The site considered here, on the YjcQ protein from Coriobacteriales, posed a problem of mixed chemistry. Aromatic and aliphatic side chains, mostly on strands and loops, lay among acidic and hydroxyl-bearing ones, so a binder had to cover nonpolar surface without stranding the polar groups beside it. All structures and outcomes below were computed rather than measured, and experiments might show different effects on binding.

The target sequence was: MAKNDMYVVMYRIIAYLYDCMKRGVEPEDAMWSSHAMGIPESYWTSIVEQLVSHGYITGVGIEEYFGGERMVSIFRPEVTMEGLAFAEENSMMGKARKFLQDAKAAIPFI

The starting binder, a nanobody (VHH) of 114 residues, was: QVQLVETGGGLVQPGGSLRLSCTASGFTIKYYPMTWYRQAPGKQRELVAVISSSGSRTNYTDSVRGRFTISRDNTKNMVYLQMNSLKPEDTAVYYCNVGNSGSWGQGTQVTVSS

Modelled complex:
Amino acid sequence: MAKNDMYVVMYRIIAYLYDCMKRGVEPEDAMWSSHAMGIPESYWTSIVEQLVSHGYITGVGIEEYFGGERMVSIFRPEVTMEGLAFAEENSMMGKARKFLQDAKAAIPFI
Amino acid sequence: QVQLVETGGGLVQPGGSLRLSCTASGFTIKYYPMTWYRQAPGKQRELVAVISSSGSRTNYTDSVRGRFTISRDNTKNMVYLQMNSLKPEDTAVYYCNVGNSGSWGQGTQVTVSS
């Protein structure tokens, strides 16, 4: 697994948003952006679209312009119970968590 | 109450410039992509430009690329369209919008004629 793996990025997003929910603070867009993840914006957008379409996060919309330009609107993003279950029970998310732990990545939210 | 008010339209000669403004009230634009549309008489409304919520990404319909510039000031809750090198075919009512929501105001008329 690598830092840019889709499941690693999804885990980091869910972990950050859930930490914000537990502390009662509004997530900062910069903390979970494509720049923060070190990935292209188009890839980040695809990952966020997967999270939204599966009902793992709310408060995020994706709209398409000019027949292909996708843009994300972010309004108080939160993790759902389904998103938490996905992070805990999915085998690839388990591998992503282990990768982050082994890399001694800061996971202050887990 | 959510409201978008467009201003800055007018009559201008070909090659001229205009700057359109969109003032939003009842909500903050900072969370959303913002758009400009235009509608000429007898034609369907078309998307002209879009700007991301932070302002970092923009896109345009081909016929205005290089001539029009969309911008935003989230602290003033405003969106702008700078229109340079105007042509008769740019004549239309211009509308700003929240993304592609379809909630239209009155718009502002732009007329390019000699």

Residues were numbered sequentially along each chain, not by an antibody scheme. In the starting model, the binder's CDR1 lay against target Met71, Ser73, Ile74 and Phe75, while CDR2 met target Glu41 and the stretch from Tyr65 to Met71. Framework Leu47 rested on target Tyr65 and Phe66, and CDR3 reached target Glu63 and Tyr65. Each variant carried one mutation and was compared with the reference, meaning the best design up to that point, initially the starting nanobody.

The first mutation was Pro33 to Ser in CDR1, where the proline had packed against target Met71 and Ser73. Set against the reference, the variant was predicted to be a much weaker binder. It could not be placed on the target with confidence, so no new contacts could be assigned. Serine is more polar and more flexible than proline, and the change probably removed both a compact nonpolar surface and a restraint on the loop.

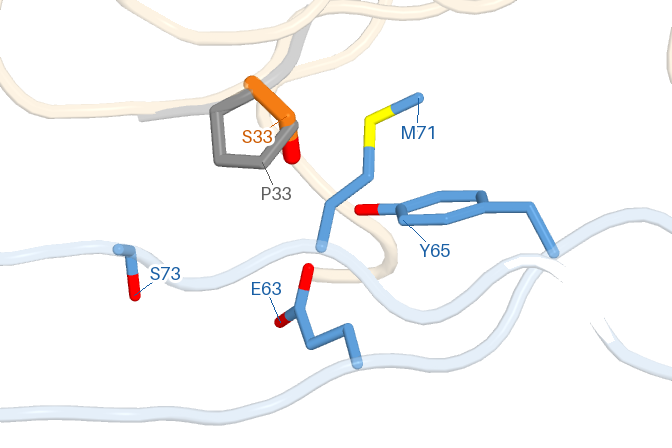
Pro33 to Ser, laid onto the earlier design's pose near target Glu63, Tyr65, Met71 and Ser73, with the old side chain gray, the new one orange and target residues blue, as in all close-ups. Only one of the repeated predictions is pictured each time, with dashes for its possible hydrogen bonds; the text goes by what most predictions agree on, which may be fewer bonds.

Ile51 to Leu altered a CDR2 residue that had only grazed target Met71. With this mutation, the modelled interaction was undermined. No reliable pose emerged, and so marginal a contact did not explain the loss. Moving the branch point of the side chain may have disturbed the nanobody's own packing beneath CDR2.

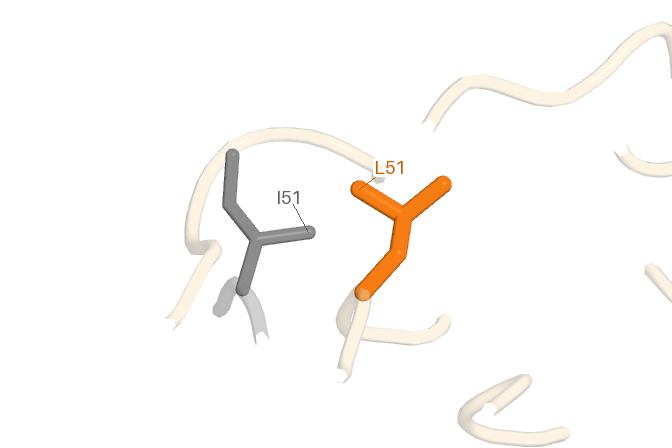
Ile51 to Leu, with no target residue near enough to be drawn.

In CDR1, Tyr31 to Lys replaced a ring that had lain on target Ile74 and Phe75, at a position that also made a backbone-to-backbone hydrogen bond with Ile74. The mutation amounted to an upgrade in predicted binding, and the variant became the reference. Lysine gave up the ring's packing but kept the backbone bond and formed a salt bridge with target Asp29. In CDR2, Ser52 and Ser54 gained hydrogen bonds to target Glu41, and Arg57 gained one to target Thr45. Pairing with the carboxylate was apparently worth more than the aromatic contact, although the added CDR2 bonds may have contributed.

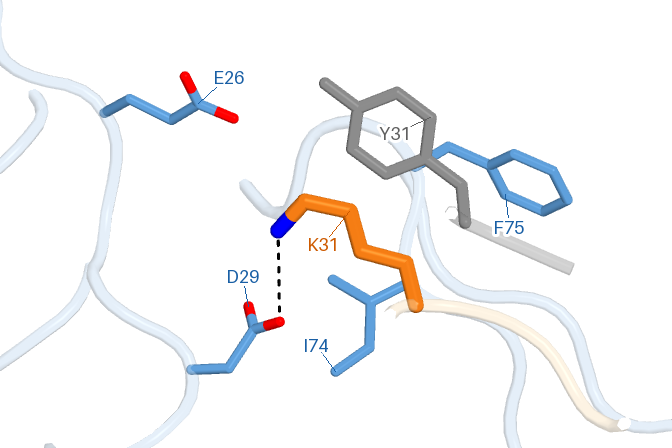
Tyr31 to Lys, with target Glu26, Asp29, Ile74 and Phe75.

Pro33 to Tyr was made in this new reference, where the proline touched target Tyr65, Met71, Val72 and Ser73. The variant was expected to bind far more weakly than the reference. Its position on the target was left uncertain. Since a small polar residue and a large aromatic one had both fared badly, the position seemed to depend on proline's particular shape or backbone geometry.

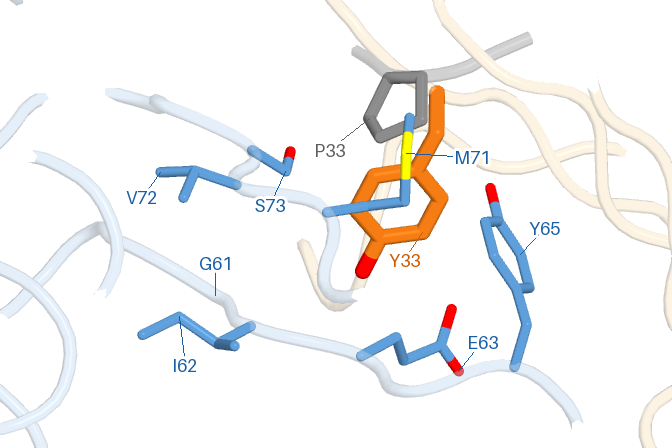
Pro33 to Tyr, among target residues including Glu63, Tyr65, Met71, Val72 and Ser73.

Thr35 to Arg put a long, cationic side chain at the end of CDR1, where threonine had rested against target Tyr65. The predicted interaction was severely undermined. Arginine formed a salt bridge with target Glu63, but the nanobody shifted. Binder Val2 and Phe27 came to lie on target Phe75, and binder Gly26 made a backbone hydrogen bond to target Arg76. Meanwhile, Lys31 lost both its salt bridge to target Asp29 and its backbone bond to Ile74, and Tyr32 left target Ser73. The arginine was probably too long for the original arrangement, and its ion pair did not repay the displacement of CDR1.

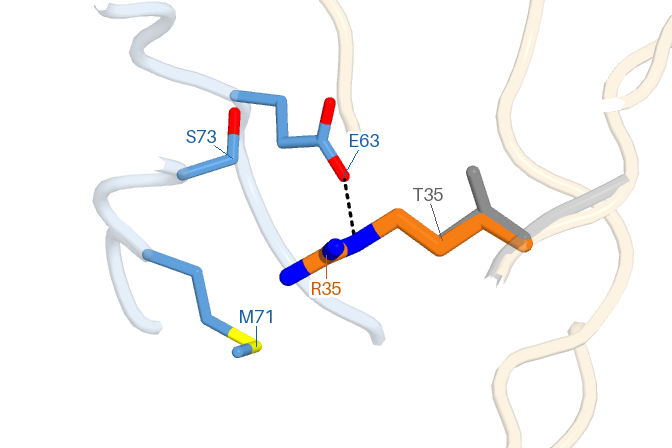
Thr35 to Arg, with the old binder laid onto the new pose near target Glu63, Met71 and Ser73.

Asn100 to Ala shortened the CDR3 side chain that had packed on target Tyr65. This counted as a downgrade to computed binding. The alanine made a backbone hydrogen bond to Tyr65 but no longer packed against it, which suggested that a methyl group was too short to cover this part of the target.

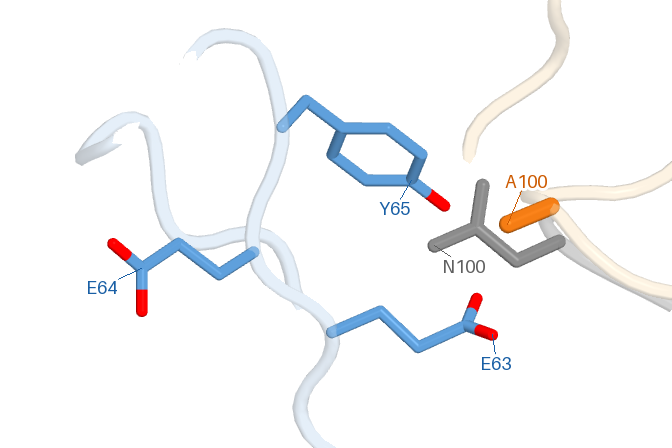
Asn100 to Ala, beside target Glu63, Glu64 and Tyr65.

Ser52 to Thr added a methyl group to a CDR2 residue that had been hydrogen bonded to target Glu41 and in contact with Met71. Relative to the reference, the variant was modelled as a much weaker binder, and it had no dependable pose. Threonine retains a hydroxyl, so the likely difficulty was steric: the added branch may have crowded its neighbours or turned the hydroxyl away from the carboxylate.

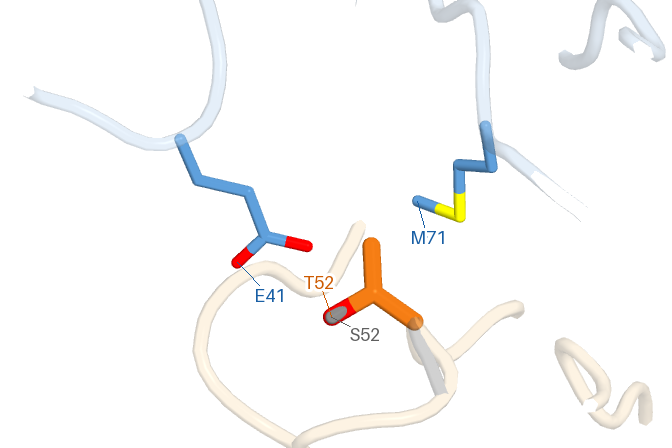
Ser52 to Thr, laid onto the earlier design's pose beside target Glu41 and Met71.

Tyr32 to Phe removed the hydroxyl from a CDR1 ring that had packed on target Ser73 and Phe75. The predicted interaction was reinforced, and Phe32 was carried forward with Lys31. The ring kept the same partners. Elsewhere, binder Asn59 gained a hydrogen bond to target Glu69, while Asn100 lost its packing on target Tyr65. The local contacts did not explain the gain, though a hydroxyl with no partner on the target may have been costly to desolvate.

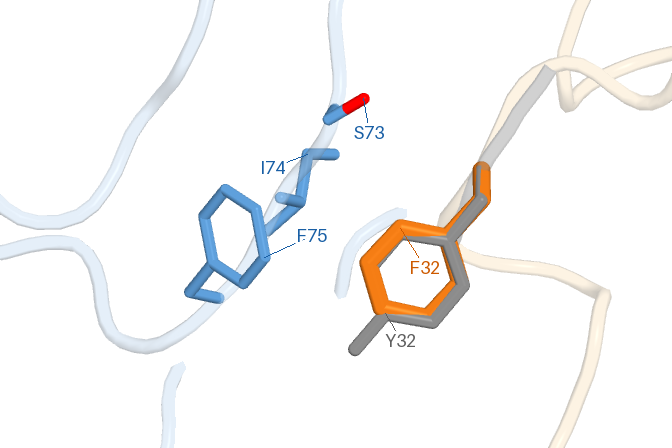
Tyr32 to Phe, against target Ser73, Ile74 and Phe75.

Val50 to Ala trimmed a CDR2 side chain that had sat against target Tyr65, Phe66 and Met71. In the predictions, this was a major downgrade to binding. No trustworthy complex was obtained. The two aromatic rings and the methionine formed a hydrophobic patch, and removing valine's methyl groups probably left a gap over it.

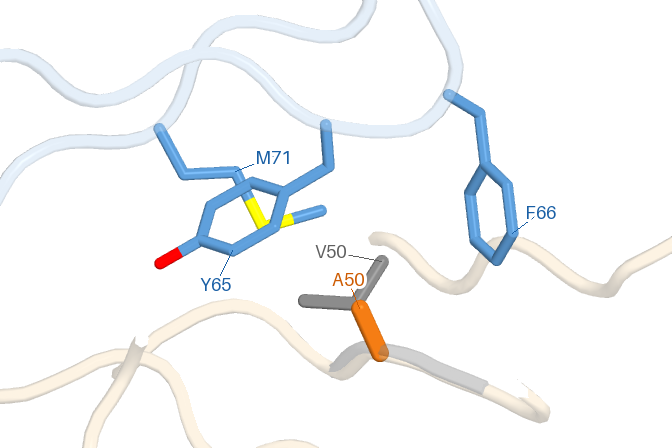
Val50 to Ala, laid onto the earlier design's pose near target Tyr65, Phe66 and Met71.

Lys31 to His exchanged a residue that had formed a salt bridge with target Asp29, packed on Asp29 and Ile74, and made the backbone bond to Ile74. The variant was predicted to be a stronger binder than the reference and took its place. Histidine kept the packing and the backbone bond, and engaged Asp29 through a hydrogen bond. A full positive charge therefore seemed unnecessary. The compact imidazole may have served the carboxylate and the isoleucine together while sacrificing less flexibility than lysine.

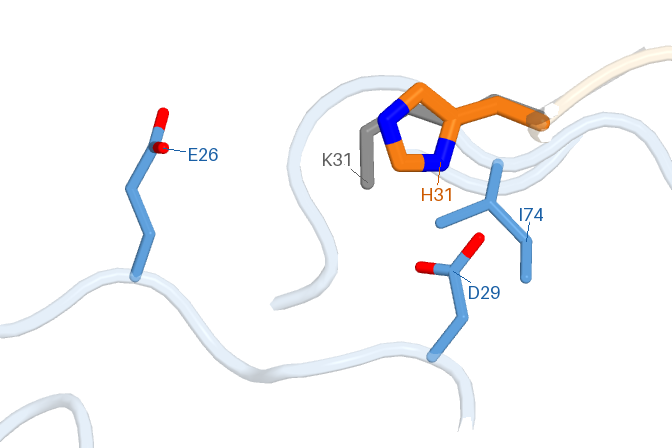
Lys31 to His, with target Glu26, Asp29 and Ile74.

His31 to Tyr restored the starting residue, now next to Phe32, in place of the imidazole that had contacted target Asp29 and Ile74. The computed interaction was sharply undermined. Tyrosine retained the packing and the backbone bond with Ile74 but made no contact with Asp29. Both comparisons involving tyrosine thus pointed to engagement of Asp29 as the feature that set lysine and histidine apart.

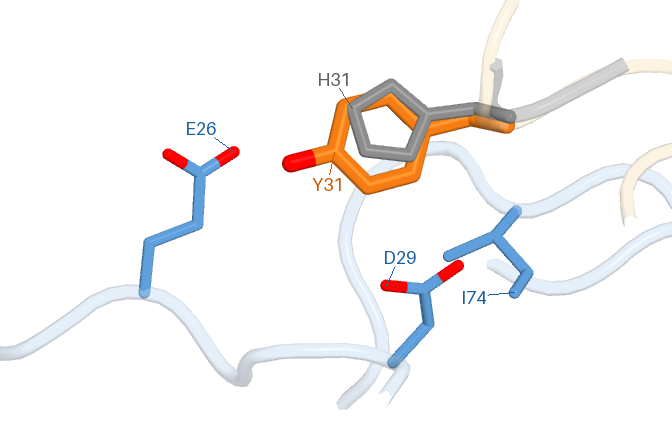
His31 to Tyr, with target Glu26, Asp29 and Ile74.

Pro33 to Leu placed an aliphatic side chain where proline had been nestled among target Tyr65, Met71, Val72 and Ser73. The mutation ranked as a large downgrade to expected binding. The model settled on no convincing arrangement of the two proteins. Hydrophobicity alone was evidently insufficient, and the serine, tyrosine and leucine results were all consistent with a need for proline's small, rigid ring.

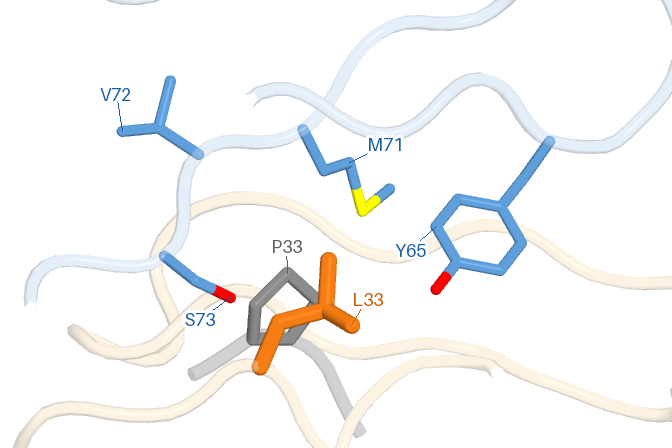
Pro33 to Leu, among target Tyr65, Met71, Val72 and Ser73.

Val50 to Leu lengthened the side chain lying on target Tyr65, Phe66 and Met71. Compared with the reference, the variant was a far weaker binder by prediction. Leucine reached the same residues, but binder His31 lost its packing on target Ile74, and Pro33 lost contact with target Tyr65 and Val72. The extra bulk probably propped the surfaces apart, loosening CDR1 even though the local contacts survived.

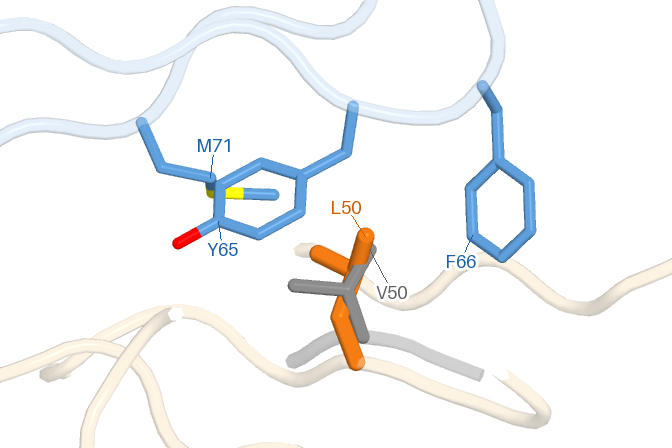
Val50 to Leu, against target Tyr65, Phe66 and Met71.

Val50 to Thr kept the branched shape that had fitted against target Tyr65, Phe66 and Met71, but exchanged a methyl for a hydroxyl. The modelled interaction was greatly undermined, and the binding pose could not be established. Because threonine is close to valine in size, burial of a polar group was the likely penalty. Together with alanine and leucine, it implied that both volume and nonpolar character mattered here.

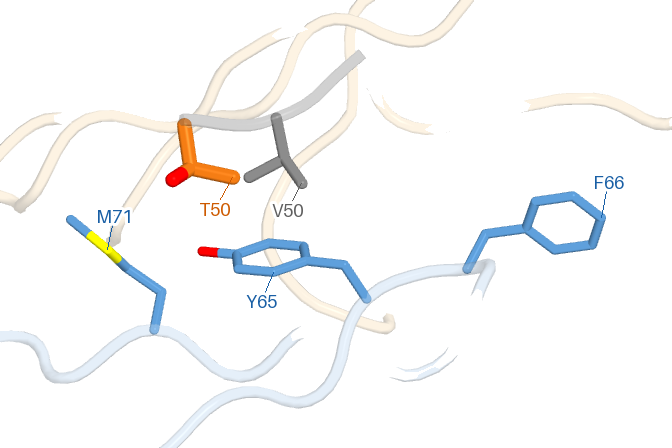
Val50 to Thr, near target Tyr65, Phe66 and Met71.

Ser52 to His introduced a ring where serine had bonded to target Glu41 and touched Met71. This was a steep downgrade to predicted binding. Histidine still made a hydrogen bond to Glu41 and packed on Glu41 and Met71, and binder Phe32 gained contact with target Ile74. However, binder Ser54 and Ser56 lost their hydrogen bonds to Glu41, and Arg57 lost its bond to target Thr45. As with threonine, the position appeared to lack room for more than serine, and the larger donor seemed to keep its own bond at its neighbours' expense.

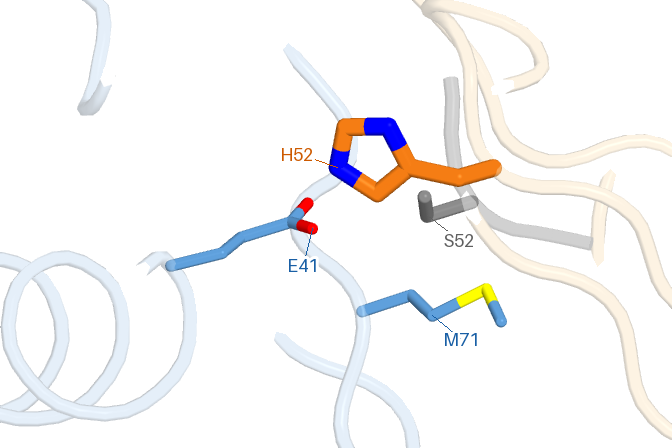
Ser52 to His, beside target Glu41 and Met71.

Asn59 to Tyr changed a CDR2 residue that had packed on target Phe66 and hydrogen bonded to Glu69. The variant was computed to bind much more weakly than the reference. With no credible pose, the cause could only be inferred. Tyrosine might in principle stack with Phe66, but it was probably too long to fit there while replacing the amide's bond to Glu69.

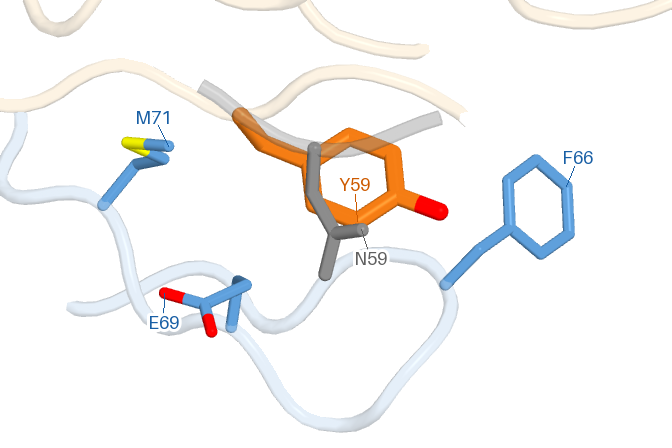
Asn59 to Tyr, near target Phe66, Glu69 and Met71.

Asn100 to Arg extended the CDR3 residue that, in the current reference, again lay on target Tyr65. The predicted interaction was essentially undisturbed, and asparagine was retained. Arginine packed on target Glu63 and Tyr65 and hydrogen bonded to the backbone of Glu64, but formed no salt bridge, while binder Pro33 lost contact with Tyr65. These changes may have offset one another. Taken with the alanine result, this suggested that the position needed enough side chain to reach Tyr65 but could tolerate more.

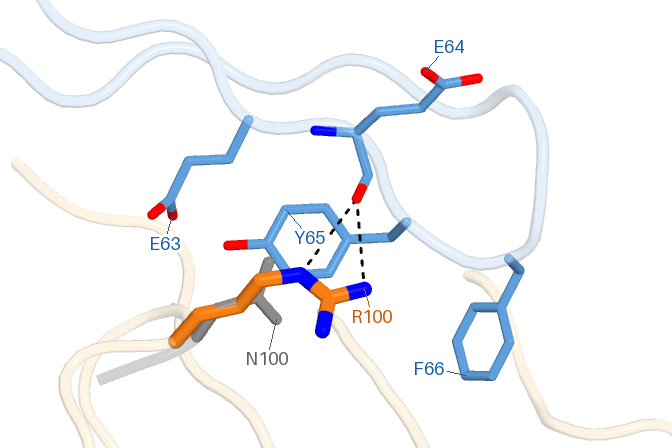
Asn100 to Arg, with target Glu63, Glu64, Tyr65 and Phe66.

Ser53 to Tyr enlarged a CDR2 residue that had made only glancing contact with target Val72. The mutation proved an upgrade to modelled binding and was carried forward. The new ring packed on target Trp44 and Ile74. Unlike its neighbour at position 52, this residue apparently faced unfilled space, where an aromatic group could cover additional hydrophobic surface without displacing the hydrogen bonds around target Glu41.

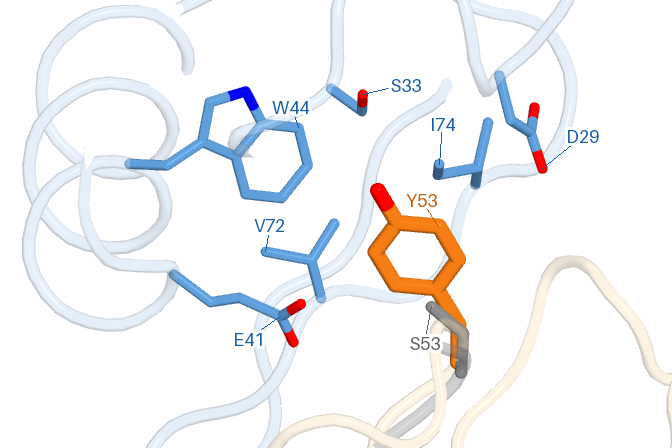
Ser53 to Tyr, with target residues including Glu41, Trp44, Val72 and Ile74.

That variant was the best design overall. It differed from the start by Tyr31 to His, Tyr32 to Phe and Ser53 to Tyr, and was predicted to bind far better, with a confidently modelled interface.

Its sequence was: QVQLVETGGGLVQPGGSLRLSCTASGFTIKHFPMTWYRQAPGKQRELVAVISYSGSRTNYTDSVRGRFTISRDNTKNMVYLQMNSLKPEDTAVYYCNVGNSGSWGQGTQVTVSS

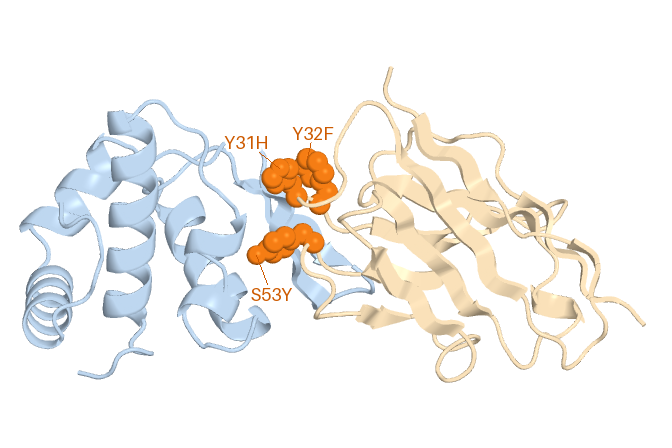
The whole final complex, with the target pale blue, the binder pale orange and the side chains that differ from the start shown as orange spheres.

Overall, the predictions favored a closely fitted nonpolar centre on target Tyr65, Phe66 and Met71, supplied by binder Pro33 and Val50 and flanked by Thr35 and Leu47, the last of which was not varied. In CDR1, they favored a side chain at position 31 able to engage target Asp29, histidine ahead of lysine, alongside the backbone bond to Ile74. Phenylalanine was preferred to tyrosine at position 32, against target Ser73 and Phe75. In CDR2, the favored arrangement placed the small hydroxyls of Ser52, Ser54 and Ser56 around target Glu41, Arg57 on target Thr45, Glu69 and the Arg70 backbone, and Asn59 on target Phe66 and Glu69. Added bulk helped at position 53, where tyrosine reached target Trp44 and Ile74, and was tolerated at position 100, where asparagine or arginine covered target Tyr65.

The predictions argued against replacing Pro33, changing the size or polarity of Val50, enlarging positions 35, 52 or 59, exchanging Ile51 for leucine, or trimming position 100 to alanine. Despite the acidity of the site, they favored a new polar contact only where it left the surrounding fit intact.